Q: The target is the biotin carboxyl carrier protein of bacterial acetyl-CoA carboxylase: MEMEQLREIIKLLKDEGLTEITLSDGDERITVKREVGTTVVAPAATNAPASGPTAPPEEPGTFSLAAPLVGTLFRRLTPEDDPFVSPGDIVSAGDTVCIIEAMKVMNEIKAETSGRVRRVLVEDGDAVEFGQALIVFEAL

The starting design is a 77-residue minibinder: NRELRRAKRLLERLKDYPVESVELVKRLMRKRFEKKIAKAEAAGSKAGRRRARELRRTLKIVMRLFEKLIREKRANQ

Co-folded model of the target and the binder:
């Protein structure tokens, strides 16, 4: 897929008032939507829209923790446990906030600074991408 | 014992995981138990103290099960 072709398609999407264009090229698939980029194109599960808004508005005094790798997110150690963190919780630097599993390797994700959990943008079992916002914190 | 059964199910799943992941889960499991123990003790009741003692006994057993799995995996490396 050439970038010039992609730019032409995006321009067409805007000019014609279309809301979504999907391109396939063998093993590669790209979906372009009018307001938001294309990370929502999971393989056609009828329940795929379980993911909510991916990026919160930037509010003064808040900061986000982003996924440092691709994988499956877990908010808790076992299904019967409380999550590592919930909205309203205060965390310190080094506190575990979630786990991302990739190919059986579990990666502990820790808070980088102290803060109060404002919002958790993900749920157990969610596939996450590099750089995807996971948790919004309030500065203390 | 619900906590012991839950831990045993998790340990069965971890048999397919590399030892480094098992070590991470062991550490997180200890933290989880310590938090539950502290909560039970903070209640300040006789029932809360009894719950805390039970959790400490269970934690000891669970930690030994994790240590056994870790030793087995390292012996097979």

How does it sit on the target?

A: Mostly along its second helix. The binder's Leu24, Val25, Leu28 and Met29 cover a largely nonpolar patch that includes the target's Leu77, Ile99 and Met106. At one end, binder Tyr17 hydrogen-bonds to target Glu101, and binder Ser21 to the target's backbone. At the other, binder Arg32 and Lys36 form salt bridges with Asp81 in an acidic target loop, which the first helix also touches. The structures and binding changes all come from a computer model's assessment of each variant, not from measurement.

Q: What does Tyr17Val/Arg32Tyr do to the binder in the first round?

A: Predicted affinity falls sharply. Tyr17, in the loop before helix 2, bonds to the target's Glu101 and lies against its Lys104 and Met106, and valine has neither the hydroxyl nor the reach for that. Tyrosine at 32 lacks the charge that pairs with target Asp81. The variant cannot be placed reliably, so either loss might be responsible.

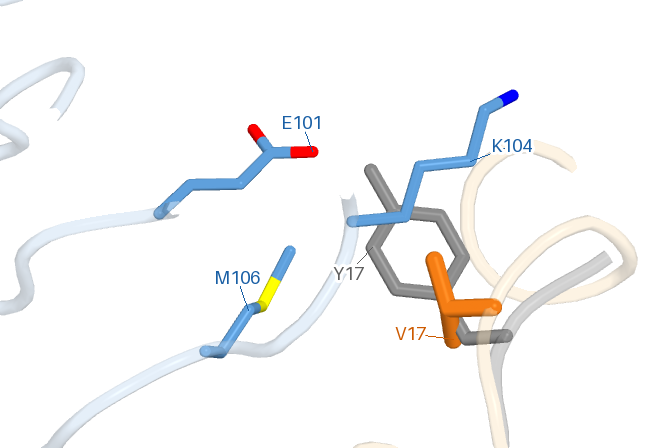
Tyr17Val is shown beside target Glu101, Lys104 and Met106, with the old side chain gray, the new one orange and target residues blue. These views use one predicted model apiece and draw its polar contacts as dashes; the text follows the consensus of the predictions, so the two can differ.

Q: And Tyr17Trp/Ser21Asp?

A: It is a far poorer predicted binder than the start, with no dependable placement. Tryptophan stays aromatic but lacks tyrosine's hydroxyl. Ser21, early in helix 2, hydrogen-bonds to the backbone of target Lys104 and Met106, a close approach that may leave little room for a charged aspartate.

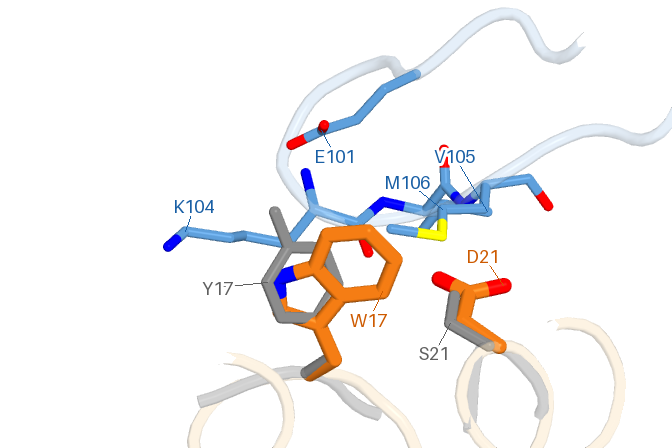
Tyr17Trp/Ser21Asp is laid onto the earlier design's pose, near target Glu101, Lys104, Val105 and Met106.

Q: What about Val25Ile/Arg32Val, both in helix 2?

A: Predicted affinity increases, and this becomes the current lead. Isoleucine meets the same target residues as valine, Leu77 and Met106, and its extra carbon may fill that space more fully. Position 32 trades its salt bridge with target Asp81 for packing against Leu77. More nonpolar contact is a plausible explanation, though neither substitution is tested alone.

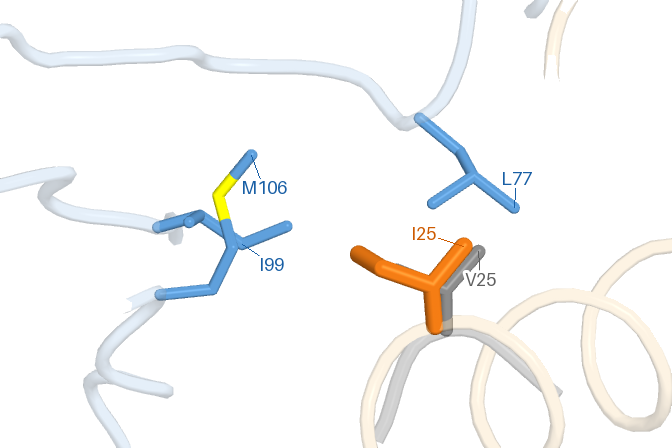
Val25Ile appears with target Leu77, Ile99 and Met106.

Q: Building on that, how does Leu10His/Leu24Ala fare?

A: It is predicted to bind much worse. In the current lead, Leu10 of helix 1 only grazes target Leu77 and Thr78, while Leu24 rests on the target's strand at Met106, Asn107 and Glu108. The variant's placement is uncertain, but alanine would remove much of that packing, and the more polar histidine may add to the cost.

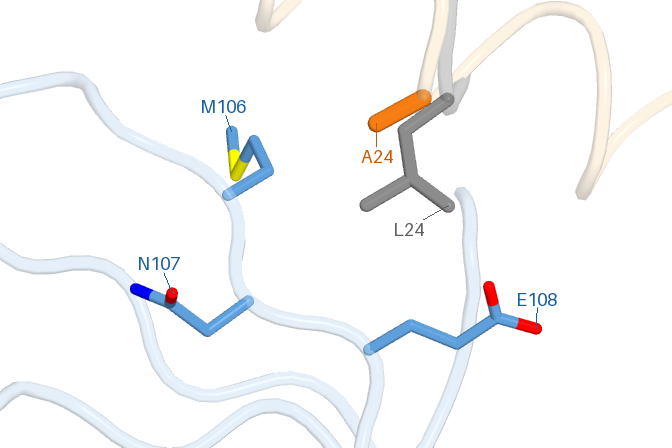
Leu24Ala is drawn against target Met106, Asn107 and Glu108.

Q: What happens with Leu28Arg/Val32Ala?

A: There is a large decrease in predicted affinity. Leu28, midway along helix 2, nestles against target Leu77, Thr96 and Ile99, and Val32 also covers Leu77. No trustworthy arrangement emerges, but arginine would bring a charge onto a mostly nonpolar surface while alanine would cover less of it.

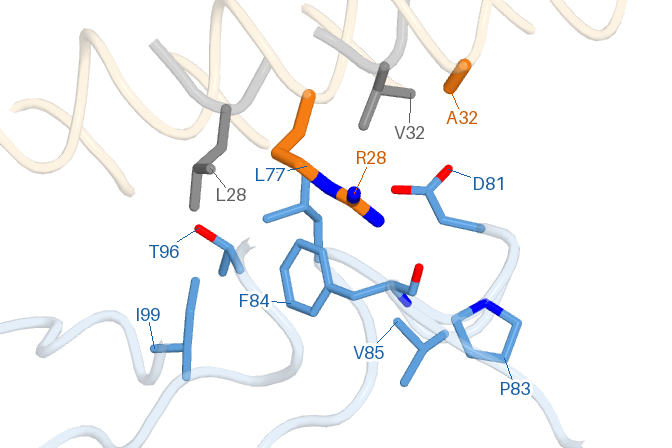
Leu28Arg/Val32Ala is shown among target residues including Leu77, Asp81, Phe84, Thr96 and Ile99.

Q: How about Tyr17Glu/Leu24Thr?

A: Predicted affinity falls steeply. Glu17 puts a negative charge next to target Glu101, where tyrosine offers a hydrogen bond, and Thr24 only skims target Met106 and Glu108. Binder Pro18 also loses its packing on target Lys104. The binder's Leu10, Leu28 and Lys31 pick up contacts with the target's Leu77, Glu108 and Thr96 respectively, apparently too little to offset the likely repulsion and lost packing.

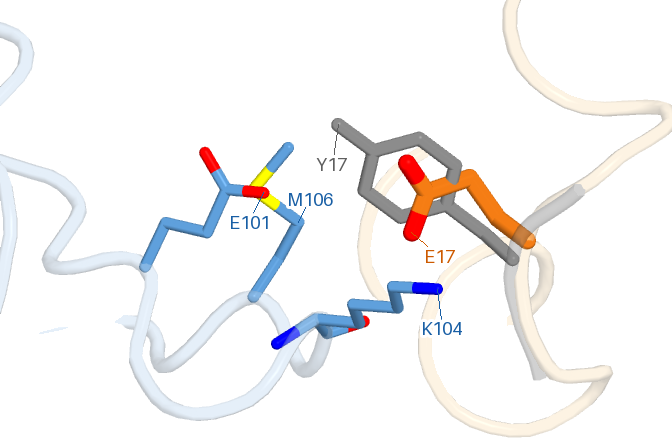
Tyr17Glu appears beside target Glu101, Lys104 and Met106.

Q: What does Leu10Met/Asp16Glu do in helix 1?

A: Predicted affinity is essentially unchanged, so the current lead stays. Methionine brushes target Leu77 and Thr78 as lightly as leucine does. The longer glutamate turns a faint contact with target Lys104 into a salt bridge, but such pairs may gain little where water competes for the charges.

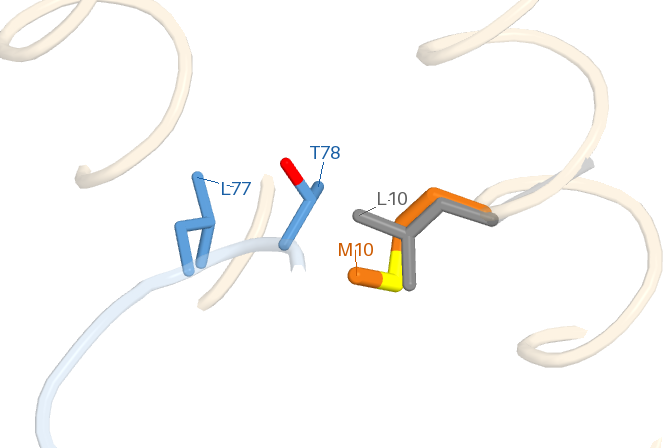
Leu10Met is shown near target Leu77 and Thr78, with the old binder laid onto the new pose.

Q: And Ser21Val/Lys35Arg?

A: This is a much poorer predicted binder, and its position on the target is unresolved. Valine is branched and has no hydroxyl, so it cannot reproduce serine's bonds to the target backbone. Lys35, farther along helix 2, has only a glancing contact with target Phe84, which makes position 21 the likelier cause.

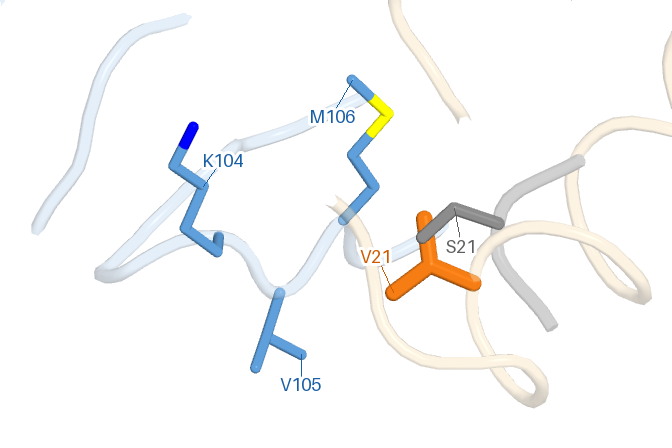
Ser21Val is drawn with target Lys104, Val105 and Met106.

Q: What comes of Leu24Asn/Leu28Ser?

A: Predicted affinity decreases greatly. Together these leucines span the target from Met106 to Leu77 and Ile99. Their replacements are polar and would probably shield that surface poorly, although there is no reliable model of the new contacts.

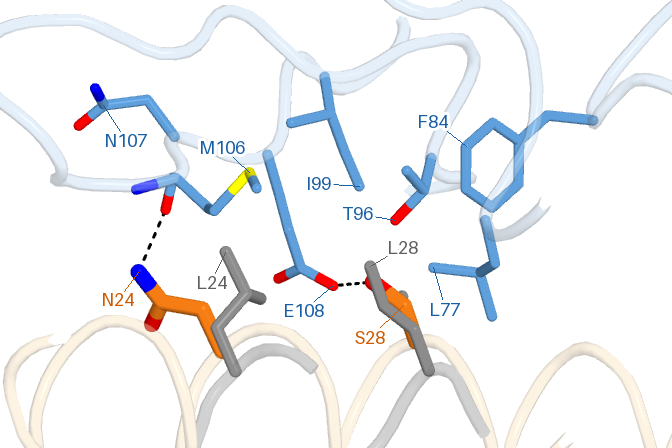
Leu24Asn/Leu28Ser appears among target residues including Leu77, Ile99, Met106 and Glu108.

Q: How does Tyr17Glu/Lys31Asp compare with the current lead?

A: It is predicted to bind far worse, without settling convincingly on the target. Glutamate again replaces the ring that lies on target Glu101, Lys104 and Met106. Lys31 in helix 2 sits just within reach of target Thr96 and Glu108, so both new acids could face a like charge.

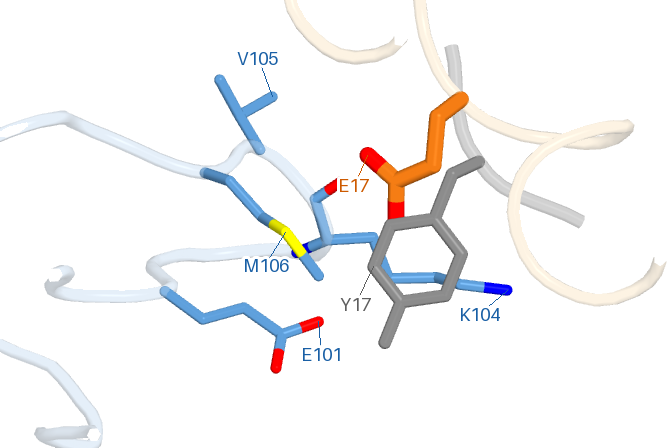
Tyr17Glu is shown with target Glu101, Lys104, Val105 and Met106.

Q: What about Leu24Ser/Leu28Phe?

A: Predicted affinity falls a long way. Serine would give up most of leucine's packing around target Met106, and a rigid phenyl ring may not fit where Leu28 meets target Leu77, Thr96 and Ile99. With the placement in doubt and both changed together, their effects cannot be separated.

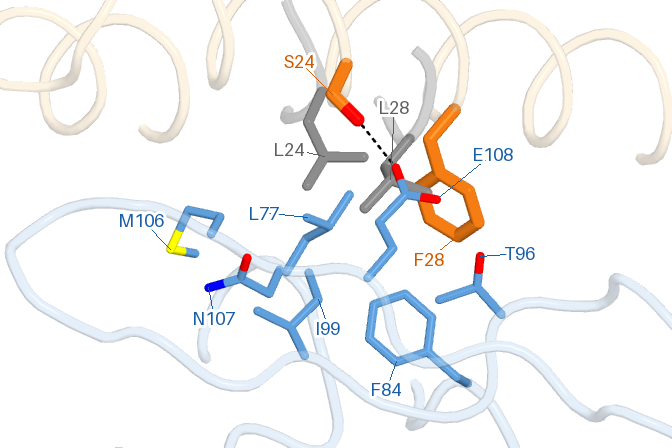
Leu24Ser/Leu28Phe is drawn near target residues including Leu77, Phe84, Ile99 and Met106.

Q: And Lys31Arg/Lys36Ile, along helix 2?

A: The result is a far poorer predicted binder. Arg31 gains a hydrogen bond to target Thr96 and a salt bridge with target Glu108, but Ile36 gives up the salt bridge with target Asp81 and finds no lasting contact. That suggests a positive charge facing the acidic loop matters, though the contacts alone do not explain so large a loss.

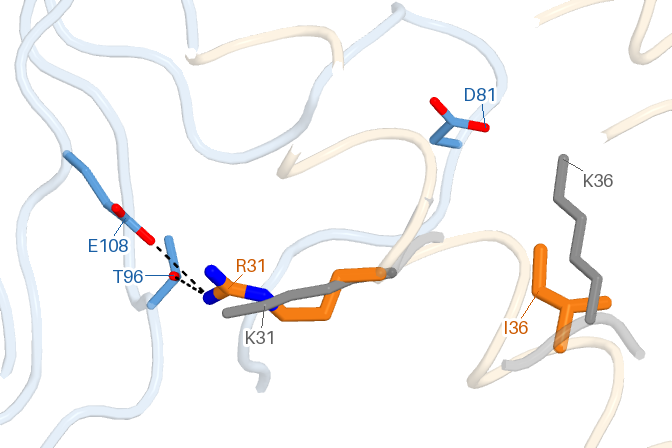
Lys31Arg/Lys36Ile appears with target Asp81, Thr96 and Glu108.

Q: What is the effect of Tyr17Trp/Leu24Phe?

A: Predicted affinity decreases sharply, and no clear binding geometry remains. Both original side chains rest on target Met106, and both replacements are larger. They may crowd that strand, and the tyrosine hydroxyl that bonds to target Glu101 is gone too.

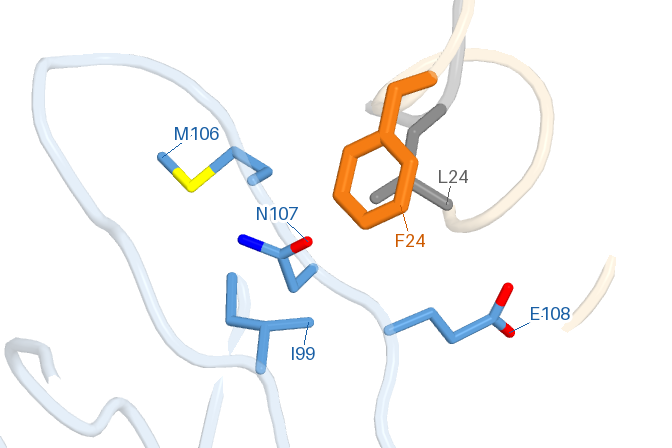
Leu24Phe is shown beside target Ile99, Met106, Asn107 and Glu108.

Q: What if the pair is Arg6Leu/Leu24Phe?

A: That is also predicted to bind much worse. In the current lead, Arg6 of helix 1 leans on target Glu80, and Leu24 on the strand around target Met106. The new contacts are uncertain. Phenylalanine at 24 is shared with the previous round and so falls under suspicion, but it is never isolated.

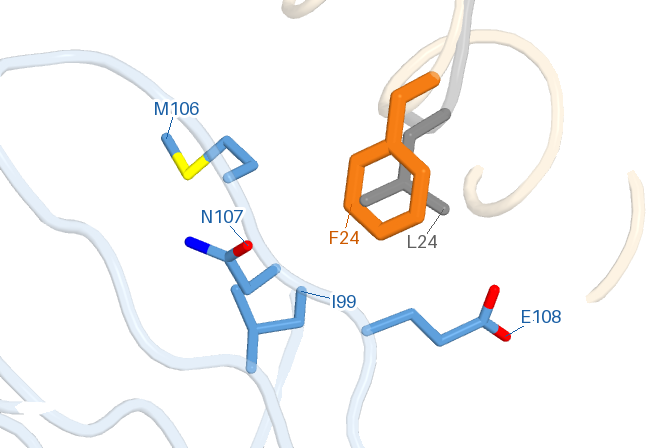
Leu24Phe is drawn against target Ile99, Met106, Asn107 and Glu108.

Q: How does Asp16Thr/Ser21Asn turn out?

A: Predicted affinity falls heavily. Thr16, like aspartate, hardly reaches target Lys104. Asn21 still touches target Met106 but loses serine's backbone hydrogen bonds. The binder's Tyr17, Pro18 and Val32 also lose packing on the target's Glu101, Lys104 and Leu77 respectively, as though the larger side chain at 21 shifts the whole helix.

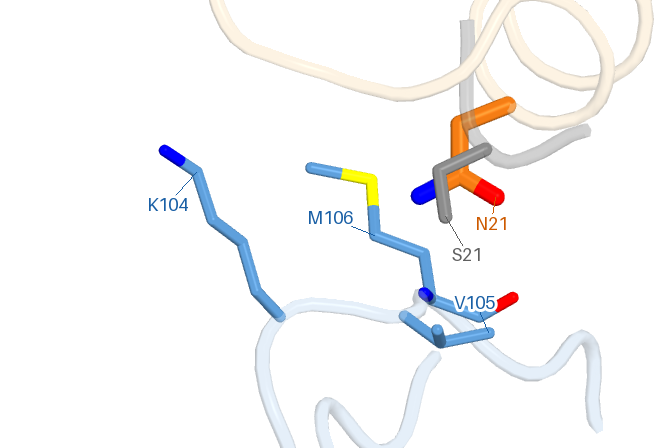
Ser21Asn appears next to target Lys104, Val105 and Met106.

Q: And Arg6Ala/Lys39Arg?

A: Predicted affinity rises, making this the current lead. Ala6 packs against target Thr78 as well as Glu80, perhaps because a small side chain fits more snugly against that loop. Late in helix 2, Arg39 forms a salt bridge with target Asp82, where lysine has no consistent partner. Binder Val32 adds contact with target Asp81, while target Lys104 loses its packing with binder Pro18 and its backbone bond to binder Ser21. Either substitution, or both, could supply the gain.

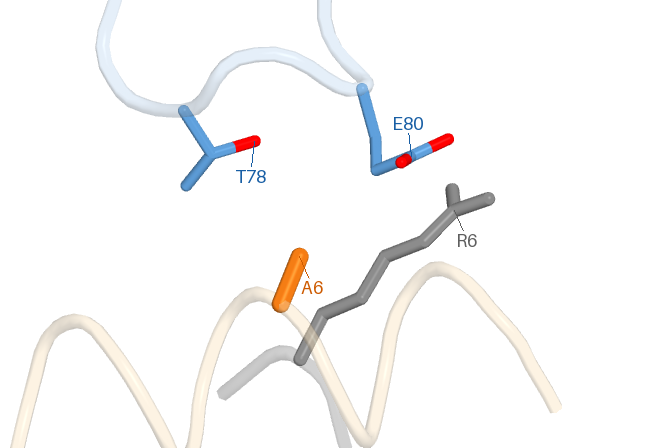
Arg6Ala is shown with target Thr78 and Glu80.

Q: From there, what does Pro18Lys/Ile25Trp do?

A: It gives a much poorer predicted binder, with no credible fit. Ile25 sits against target Leu77 and Met106, where tryptophan is probably too bulky. Pro18 only brushes target Lys104 and Val105, but replacing it could loosen the binder loop that carries Tyr17.

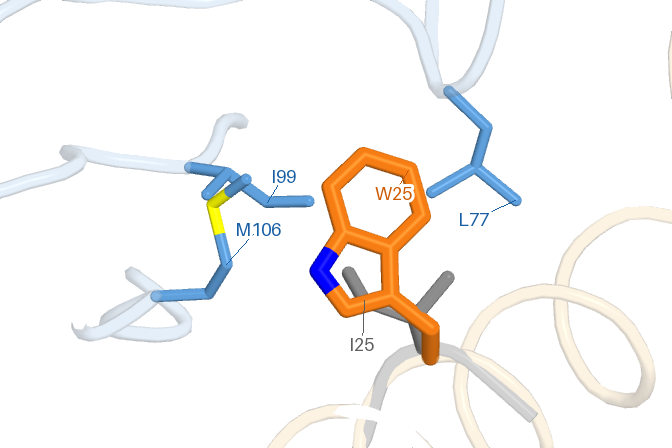
Ile25Trp is drawn among target Leu77, Ile99 and Met106.

Q: What about Glu3Arg/Leu59Met?

A: Predicted affinity stays about level, and the pair is not kept. Position 3 in helix 1 goes from no regular contact to a salt bridge with target Asp81, while binder Lys36 switches from Asp81 to Asp82. Target Leu77 gains packing from binder Leu10 but loses it from Val32. Position 59, in helix 3, stays off the interface. The contacts seem to be reshuffled with little net benefit.

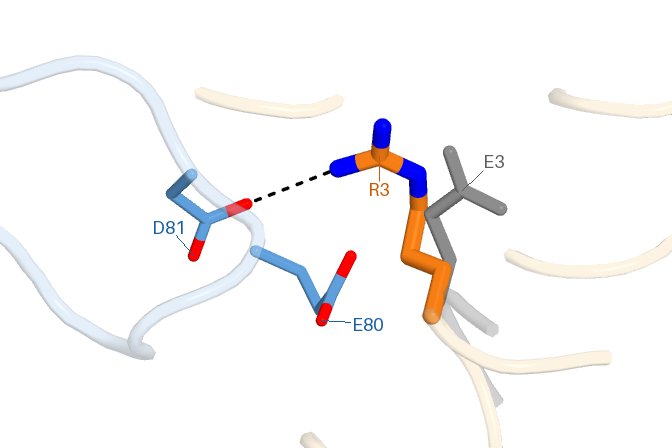
Glu3Arg appears beside target Glu80 and Asp81.

Q: And Glu3Arg/Lys60Arg?

A: It is predicted to bind about as well as the current lead, which remains in place. Arg3 again pairs with target Asp81 and also bonds to the backbone of target Glu80, which gains a salt bridge with binder Arg2. Binder Val32 loses target Leu77, and position 60 in helix 3 engages nothing on the target before or after. The lost packing may cancel the added polar contacts.

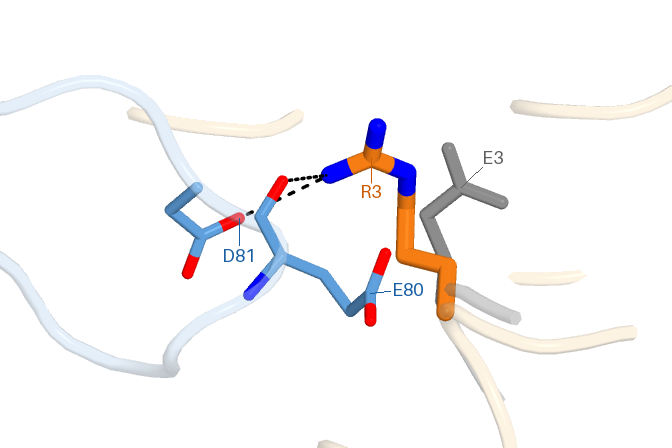
Glu3Arg is shown near target Glu80 and Asp81.

Q: Which design comes out best overall?

A: The one carrying Arg6Ala/Val25Ile/Arg32Val/Lys39Arg. It is predicted to bind far better than the start, and its interface is modelled with confidence.

Its sequence is: NRELRAAKRLLERLKDYPVESVELIKRLMRKVFEKKIARAEAAGSKAGRRRARELRRTLKIVMRLFEKLIREKRANQ

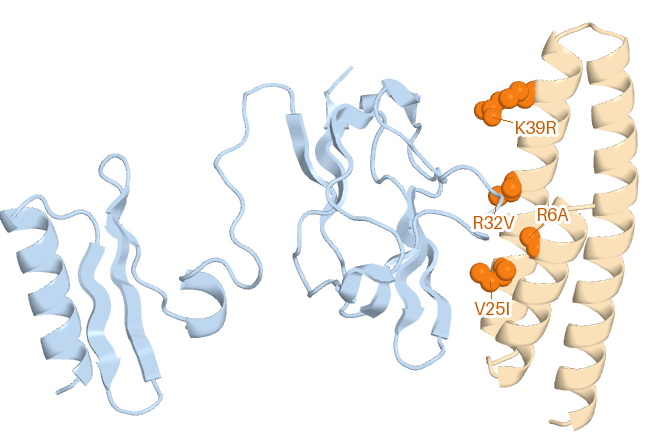
The final complex shows the target in pale blue and the binder in pale orange, with the side chains changed by Arg6Ala/Val25Ile/Arg32Val/Lys39Arg as orange spheres.

Q: So what does this target want from a binder?

A: The predictions favor a helix that lays medium-sized nonpolar side chains over the target's Leu77, Ile99 and Met106, here the binder's Leu24, Ile25, Leu28, Met29 and Val32. At one end, they favor binder Tyr17, which both packs and hydrogen-bonds to target Glu101, and a small Ser21 that bonds to the backbone of target Met106. At the other, they favor binder Lys36 and Arg39 facing target Asp81 and Asp82, with a compact Ala6 against the same loop.

Because the substitutions come in pairs, these individual roles are inferences. Still, the predictions argue against replacing the binder's Tyr17 or Ser21, placing acids near target Glu101 or Glu108, or removing the charge at binder position 36. They also disfavor small or polar residues at 24 and 28, and aromatic rings at 24, 25 or 28. Variants with extra salt bridges from binder positions 3 or 16 leave predicted affinity about the same, so a new contact is not in itself a gain.